A binder for this site on a PaaI family thioesterase faces a mixed chemical problem. It must cover a patch of tryptophan, tyrosine, phenylalanine and methionine side chains while accommodating the lysines, arginines and glutamates around them.

Target sequence: MGEQAAAAATTNFDPAAHGWKIMKNQGFSSLVGPMWAKRDGEGWRYAFLAEDKHENRQGAVHGGMLMTFADHAIGFVAWEAAGRRKCVTMQLENQFLAAVRHGDFVECDTEVVRAAKTVIFLRGVLKVKGKAVMAAHGIWKVIE

Starting minibinder, 71 residues: MSLREQILKAFDELGADSMEDAIALHRELVDLKRAGASDEEIREEMRELAEEVLEENPDSELAKEILRIVS

The predicted pose of the binder on its target:
Amino acid sequence: MGEQAAAAATTNFDPAAHGWKIMKNQGFSSLVGPMWAKRDGEGWRYAFLAEDKHENRQGAVHGGMLMTFADHAIGFVAWEAAGRRKCVTMQLENQFLAAVRHGDFVECDTEVVRAAKTVIFLRGVLKVKGKAVMAAHGIWKVIE
Amino acid sequence: MSLREQILKAFDELGADSMEDAIALHRELVDLKRAGASDEEIREEMRELAEEVLEENPDSELAKEILRIVS
């Protein structure tokens, strides 16, 4: 029955039940969100839950949504690494490794490669259940 | 429950705040712990930062809750 299938899809993973919190979103992030965050030791983890609104014409999550999420998630790490000075994305390069589907919970593992005075170099890997779905690296420019 | 644990619990129960504010408030608490700050120092520093957050974001539930805890 459609209700059982829909209920199963909507309850397959509940981030709130696993300690994740929805972050307040504004502007573009409100359209594509919600984004989720969770404390992890002395830092934070970031995620989004793939929904129908994120799909491209083929039924997979749009590559642009994955890039938007990566920009958010890696950007927070860059901002913190910059001592919370204002940063902007200078470069975000990525490789799409596997399809992401409705219901997937996409997390980002981020590494600061180098924090120079006005430029922060980072790598990120977007994962679903531990499997890499997108690799990324980028450069954030400190503008403050 | 310790003061630090009370403040940390605020992060676990609130989800309406900007991520920037949450990162800033959490980092301050982590740094204070690393520096060996007393409860009095934690109250003062966290109050000051929460007040700064409220100046820019008056609706911050996290900053309001932290201010309540440390007052």

All structures and effects on binding described here are computed rather than measured.

At the start, binder helix 2 lays M19 and I23 against the target's aromatic patch, while its R27 and R34 form salt bridges with target E80 and E42, respectively. From helix 1, L8, F11 and D12 meet target R39. Each variant is made from, and compared with, the working design, meaning the best so far. Changes always refer to binder residues.

## Two alanines

Could A16E and A22L cost the binder some of its grip on the target?

Result: Yes, the predicted grip loosens. Binder L22 keeps alanine's contact with target W44 and reaches target M23, while E16, like the alanine before it, only grazes the target. The added hydrophobic contact brings no net benefit, and the contacts do not show why. The starting design stays.

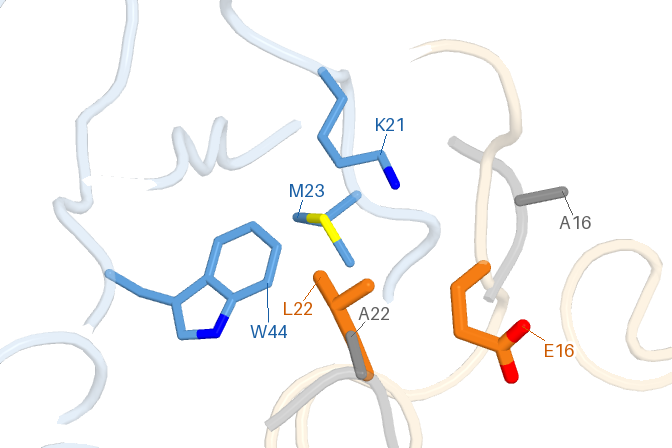
A22L and A16E near target K21, M23 and W44, with old side chains gray, new ones orange and target residues blue. In every panel, a dashed line is a polar contact in that particular model; the text follows the consensus of the predictions, so the two can differ.

## Aromatic rings in helix 2

Do H26F and R27W hurt binding?

Result: Yes, predicted binding suffers greatly. Binder H26 originally rests against target R39, E42 and W44, while R27 pairs with target E80 and hydrogen-bonds to the target's E42 backbone. The variant cannot be placed reliably, so lost charge pairing and excess bulk are only possible explanations.

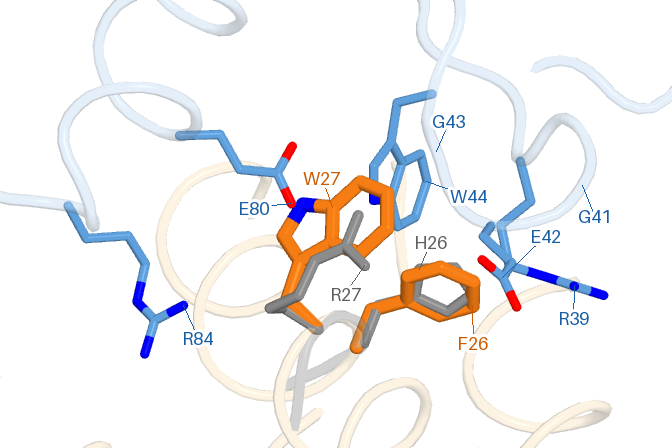
R27W and H26F, laid onto the earlier design's pose, beside target R39, E42, W44 and E80.

## Around the periphery

Do Q6R, S18D, R34K and L49Q disrupt association with the target?

Result: No, modelled association is promoted. Binder K34 preserves arginine's salt bridge to target E42. Loop residue 18 still only brushes target K24, though its new negative charge may suit that lysine. Binder positions 6 and 49 make no lasting contact before or after. No single change can be credited, and all four enter the working design.

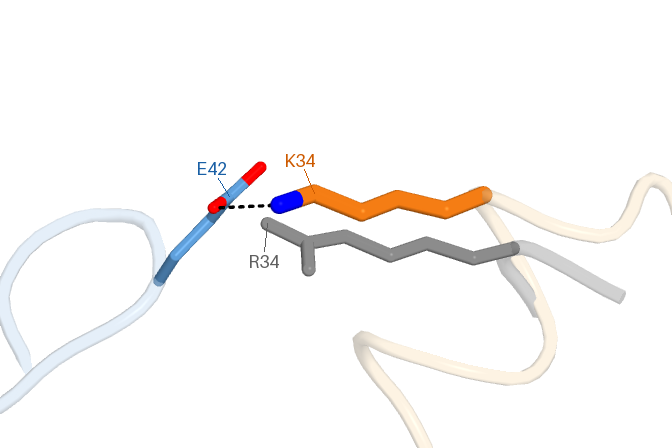
R34K beside target E42.

## Moving a positive charge

Could E13I, A16S, A24K and R27L weaken the binder's grip?

Result: Yes, the computed grip loosens. Binder L27 lies against target E80 and R84 but cannot make arginine's salt bridge or side-chain hydrogen bond, a plausible cost. Binder residue 24 moves from target R84 to W79, and positions 13 and 16 lose their faint contacts.

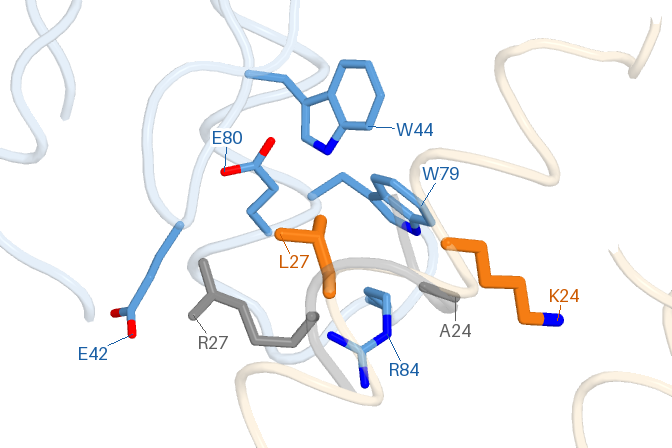
R27L and A24K near target E42, W79, E80 and R84.

## Along the face of helix 2

Do M19I, A24V, H26Q and V30I hurt binding?

Result: Yes, predicted binding is much worse. Binder M19 touches target M23, A37, W44, Y46 and F76, whereas I19 here keeps only M23. Binder V24 adds target W79, Q26 hydrogen-bonds to the target's G41 backbone, and I30 stays on target E42. Poorer coverage of the aromatic patch may outweigh the additions in this combination.

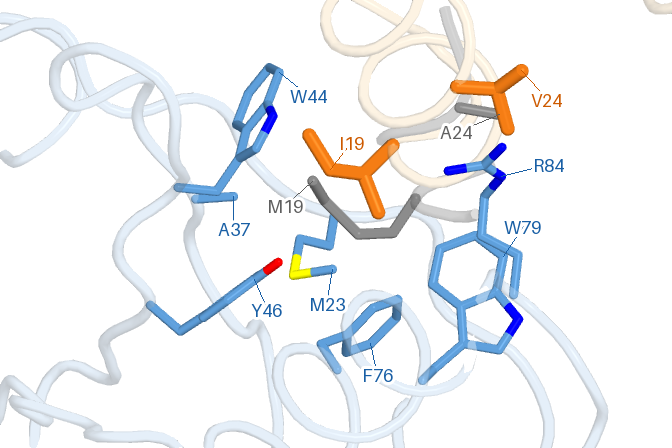
M19I and A24V among target M23, W44, Y46, F76, W79 and R84.

## A pair of tyrosines

Do E13Y and I23Y disrupt association?

Result: Yes, modelled association is severely disrupted. Binder E13 only skims target K21, but I23 nestles among target W44, F76, W79 and E80. A tyrosine ring may be too large there, although the variant yields no dependable bound structure to confirm it.

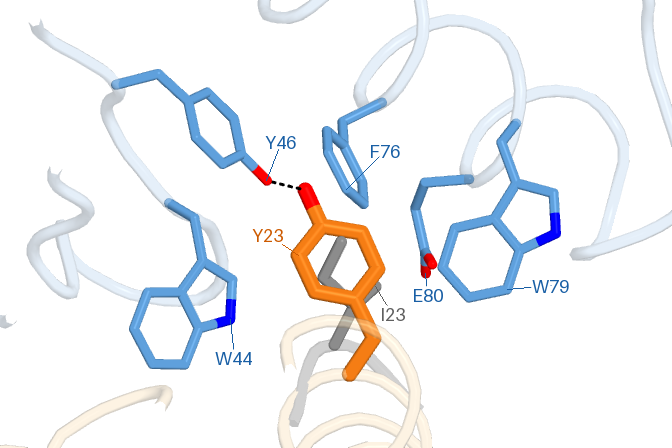
I23Y among target W44, Y46, F76, W79 and E80.

## Proline and polar side chains

Could E13K, L14N, E20P and A22K cost the binder some grip?

Result: Yes, the predicted grip slackens. Binder positions 13 and 14 lose their light touch on target K21. Binder P20 keeps target W79 and adds F76, while K22 stays on target W44. Meanwhile, binder I23 loses that tryptophan and H26 loses target R39, suggesting that helix 2 sits less snugly.

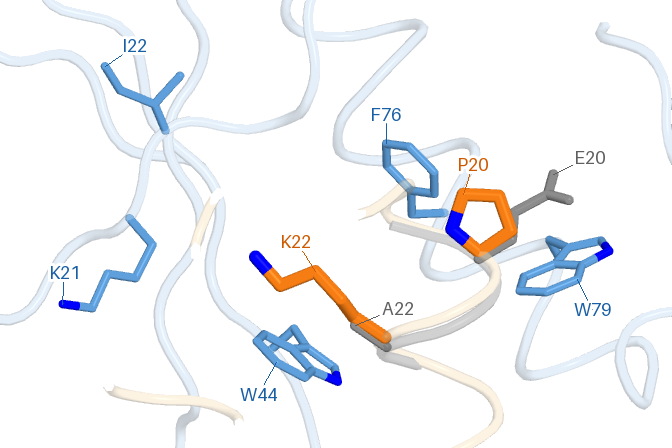
E20P and A22K near target W44, F76 and W79.

## Leucine and new charges

Do L14D, M19L and E20K hurt binding?

Result: Yes, computed binding declines. Binder L19 retains target M23, Y46 and F76 but gives up A37 and W44, which may be the cost here. Binder K20 adds target F76 alongside W79, D14 leaves target K21, and the unchanged L8 loses target R39.

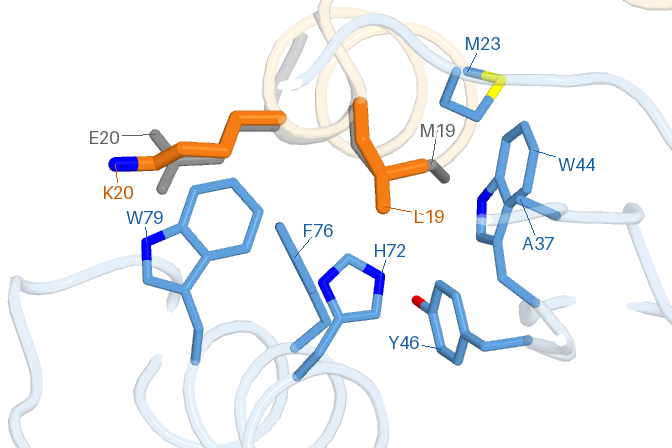
M19L and E20K among target M23, A37, W44, Y46, F76 and W79.

## Side-chain size on both helices

Do L8F, E20D and A22R disrupt association?

Result: Yes, predicted association is strongly disrupted. Binder positions 8, 20 and 22 keep their respective target partners, R39, W79 and W44, so the contacts explain little. As in the variant containing A22K, binder I23 loses target W44, hinting that a long side chain at 22 interferes with its neighbour.

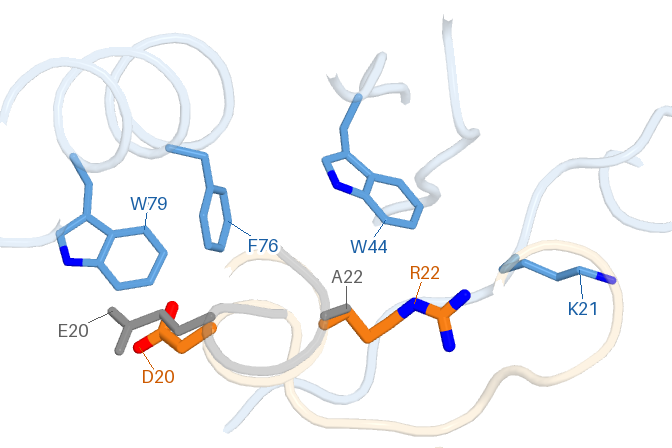
E20D and A22R near target W44, F76 and W79.

## The loop and helix 2

Could D18E, A22P and K34A loosen the binder's hold?

Result: Yes, the modelled hold is far weaker. Binder A34 cannot form the salt bridge to target E42. Binder P22 still meets target W44, but proline lacks a backbone amide hydrogen and may strain the helix. In the loop, E18 only grazes target K24 and Q26.

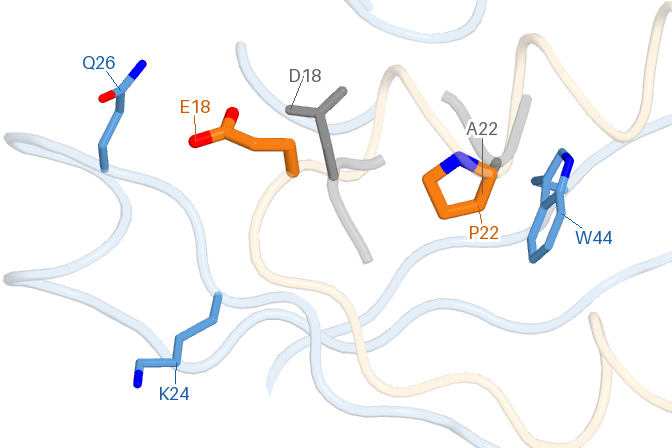
D18E and A22P near target K24, Q26 and W44.

## Two glutamates

Do D12E and K34E hurt binding?

Result: Yes, predicted binding falls sharply. Binder E12 keeps the salt bridge to target R39 but loses a backbone hydrogen bond to target K21. Binder E34 puts a negative charge beside target E42, probably turning attraction into repulsion.

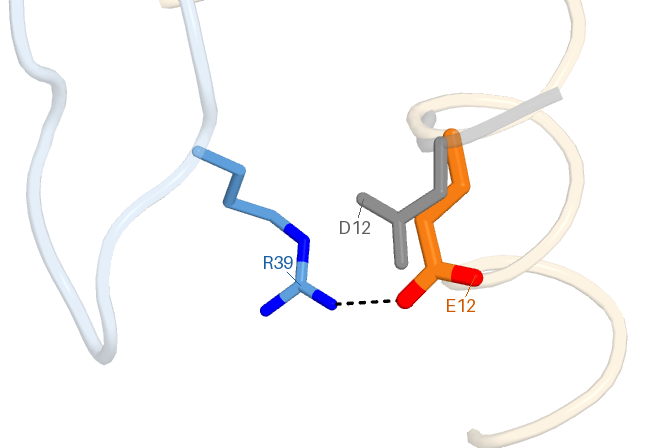
D12E beside target R39.

## The face of helix 1

Do L8W, F11Q and E13Q disrupt association?

Result: Yes, computed association is greatly weakened. Binder W8 stays on target R39 and adds a backbone hydrogen bond to it, while Q13 leaves target K21. Binder Q11 trades phenylalanine's packing against target R39 and W44 for hydrogen bonds to target K21 and R39. Such bonds compete with water and may not repay the lost aromatic contact.

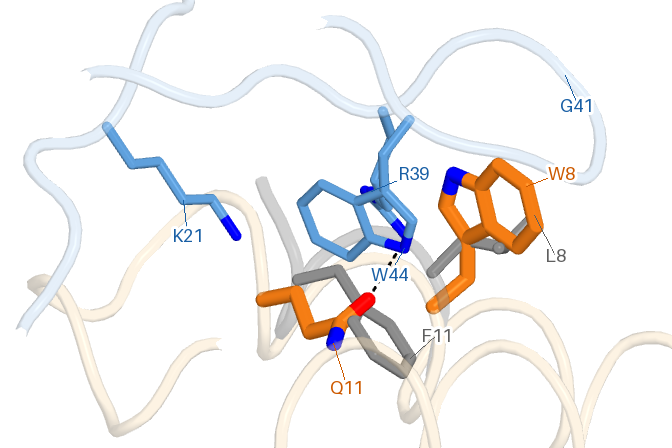
F11Q and L8W near target K21, R39, G41 and W44.

## Around target W44

Could M19I, A22G and H26L cost the binder some of its grip?

Result: No, the predicted grip tightens. Binder G22 replaces alanine's packing with a backbone hydrogen bond to target W44. Binder L26 keeps histidine's partners and adds target G43, and binder A16 now meets the tryptophan too. Binder I19 covers target M23, W44, Y46 and F76, much more than in the earlier M19I variant, so context matters. Removing the methyl group at 22 may permit a closer fit, though no variant isolates this. All three changes join the working design.

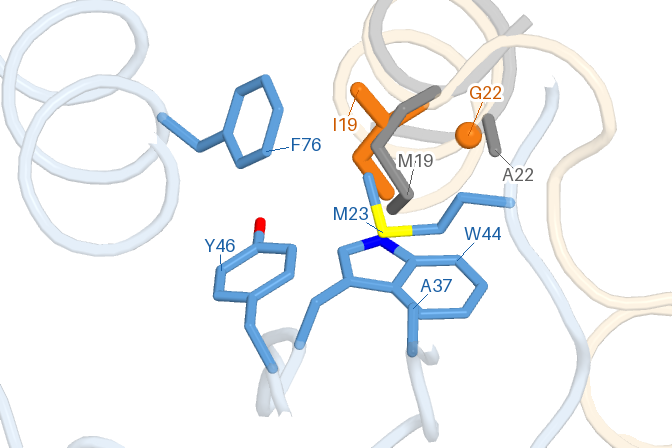
M19I and A22G among target M23, A37, W44, Y46 and F76.

## Serine and methionine

Do G15S and L26M hurt binding?

Result: Yes, modelled binding is far poorer. Binder M26 keeps target R39 and E42 but loses G43 and W44, and S15 loses glycine's slight contacts. The binder shifts, and its F11 also leaves target W44. Although binder L14 reaches that ring, the rearranged packing seems a poor substitute.

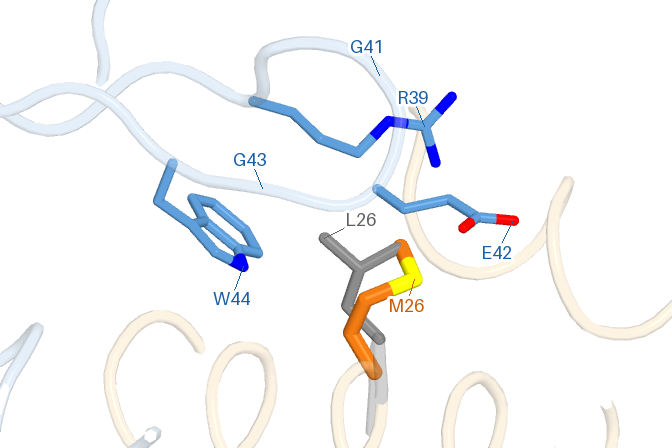
L26M near target R39, E42, G43 and W44.

## Hydrophobic substitutions

Do L14M and I19L disrupt association?

Result: Yes, predicted association is badly disrupted. Binder M14 gains target W44, and L19 adds target A37 to isoleucine's partners. However, binder A16 loses its packing against target W44 and G22 its hydrogen bond. How the tryptophan is held may matter more than simply touching it.

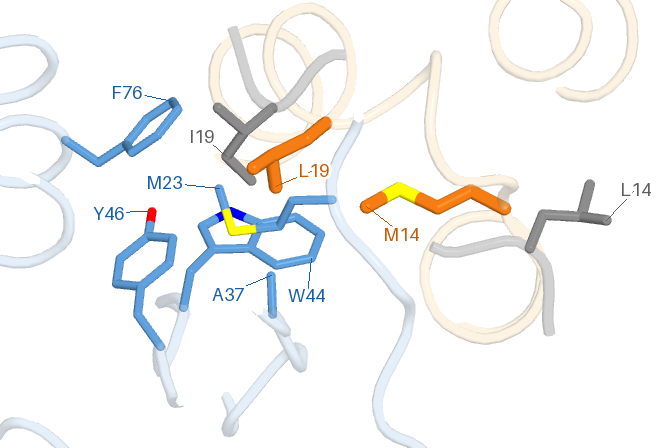
I19L and L14M among target M23, A37, W44, Y46 and F76.

## Glutamine and isoleucine

Could D17Q and A24I weaken the binder's grip?

Result: No, the computed grip tightens. Binder I24 keeps target R84 and extends to W79, a reasonable partner for a larger hydrophobic side chain. Binder Q17 gives up a backbone hydrogen bond with target K24, but neighbouring D18 forms a salt bridge with that lysine. Binder A16 moves from target W44 to K21 and A37. Either change could be responsible, and both enter the working design.

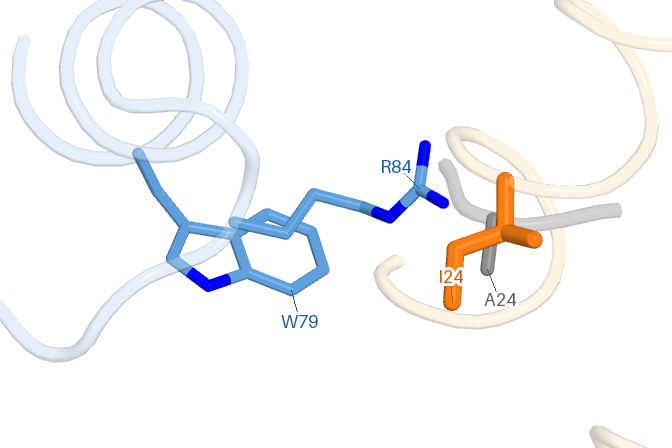
A24I beside target W79 and R84.

## Large hydrophobic side chains

Do L8W, G15F, I19W and E20L hurt binding?

Result: Yes, predicted binding drops steeply. Binder W8 adds target E42 and F15 leans on target W44, but W19 loses target W44 and Y46 while reaching W79, which binder residue 20 no longer touches. The whole binder shifts and its D18 salt bridge breaks, suggesting that the rings do not fit the existing arrangement.

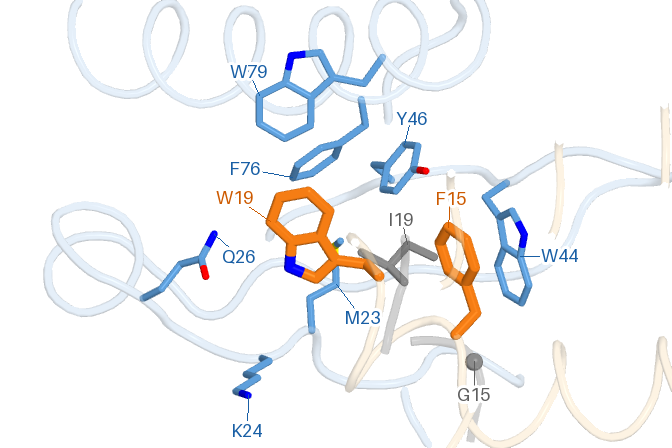
I19W and G15F among target M23, W44, Y46, F76 and W79.

## Positions 13 and 15

Do E13Y and G15K disrupt association?

Result: Yes, modelled association is much weaker. Binder E13 and G15 lightly touch target K21 and W44, respectively, and neither replacement finds a steady partner. Binder A16 loses target K21 and A37, and D18 loses its salt bridge to target K24. Replacing glycine may disturb the backbone near the loop.

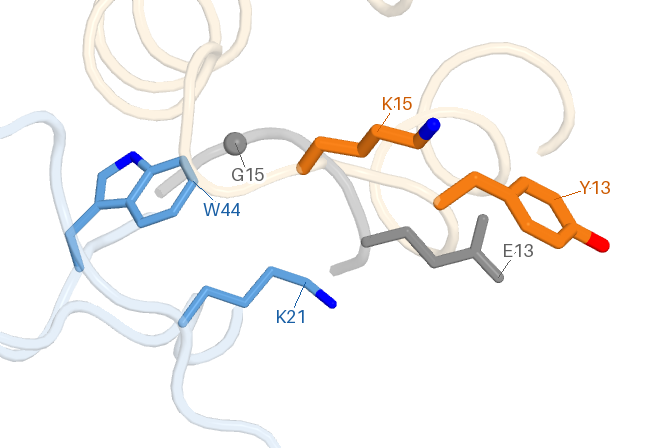
E13Y and G15K near target K21 and W44.

## Beside target W79

Could E20M and I24K cost the binder some grip?

Result: No, the predicted grip stays about as before. Binder M20 rests on target W79 as glutamate does. Binder K24 loses that tryptophan and lies against the like-charged target R84. Methionine might offset this apparent penalty, but the contacts do not settle it. Neither change is kept.

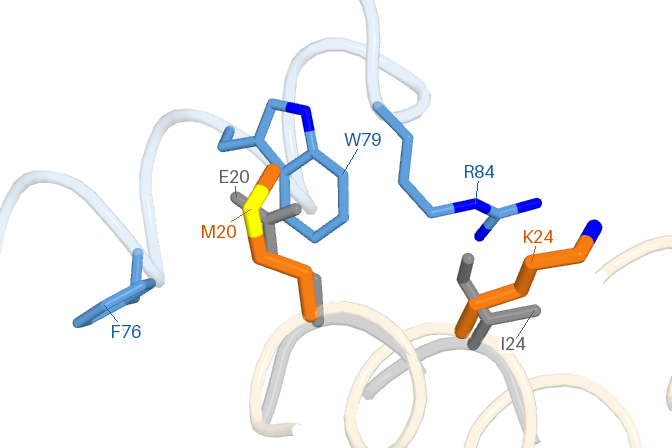
I24K and E20M near target F76, W79 and R84.

## What this target wants

The best design carries Q6R, D17Q, S18D, M19I, A22G, A24I, H26L, R34K and L49Q. Its interface is modelled with confidence, and its predicted binding is far better than that of the start.

Final sequence: MSLRERILKAFDELGAQDIEDGIILLRELVDLKKAGASDEEIREEMREQAEEVLEENPDSELAKEILRIVS

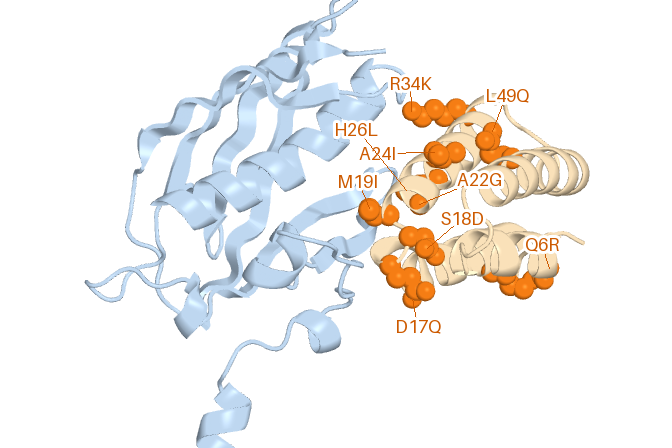
The whole final complex, with the target pale blue, the binder pale orange and side chains that differ from the start as orange spheres.

The predictions favor medium-sized hydrophobic side chains on helix 2. Binder I19 and I23 together cover target M23, W44, Y46, F76 and W79, and I24 extends the patch, although lysine there is tolerated alongside M20. Around target W44, they favor phenylalanine at binder position 11, leucine at 26 and glycine at 22, with small residues nearby at 15 and 16.

At the rim, the predictions favor complementary charges: binder D12 with target R39, D18 with target K24, R27 with target E80, and K34 with target E42.

They disfavor large rings at binder positions 19 and 23, long side chains or proline at 22, and loss of the positive charge at 27 or 34. Because every variant combines changes, these preferences are inferences, and each depends on the neighbouring residues.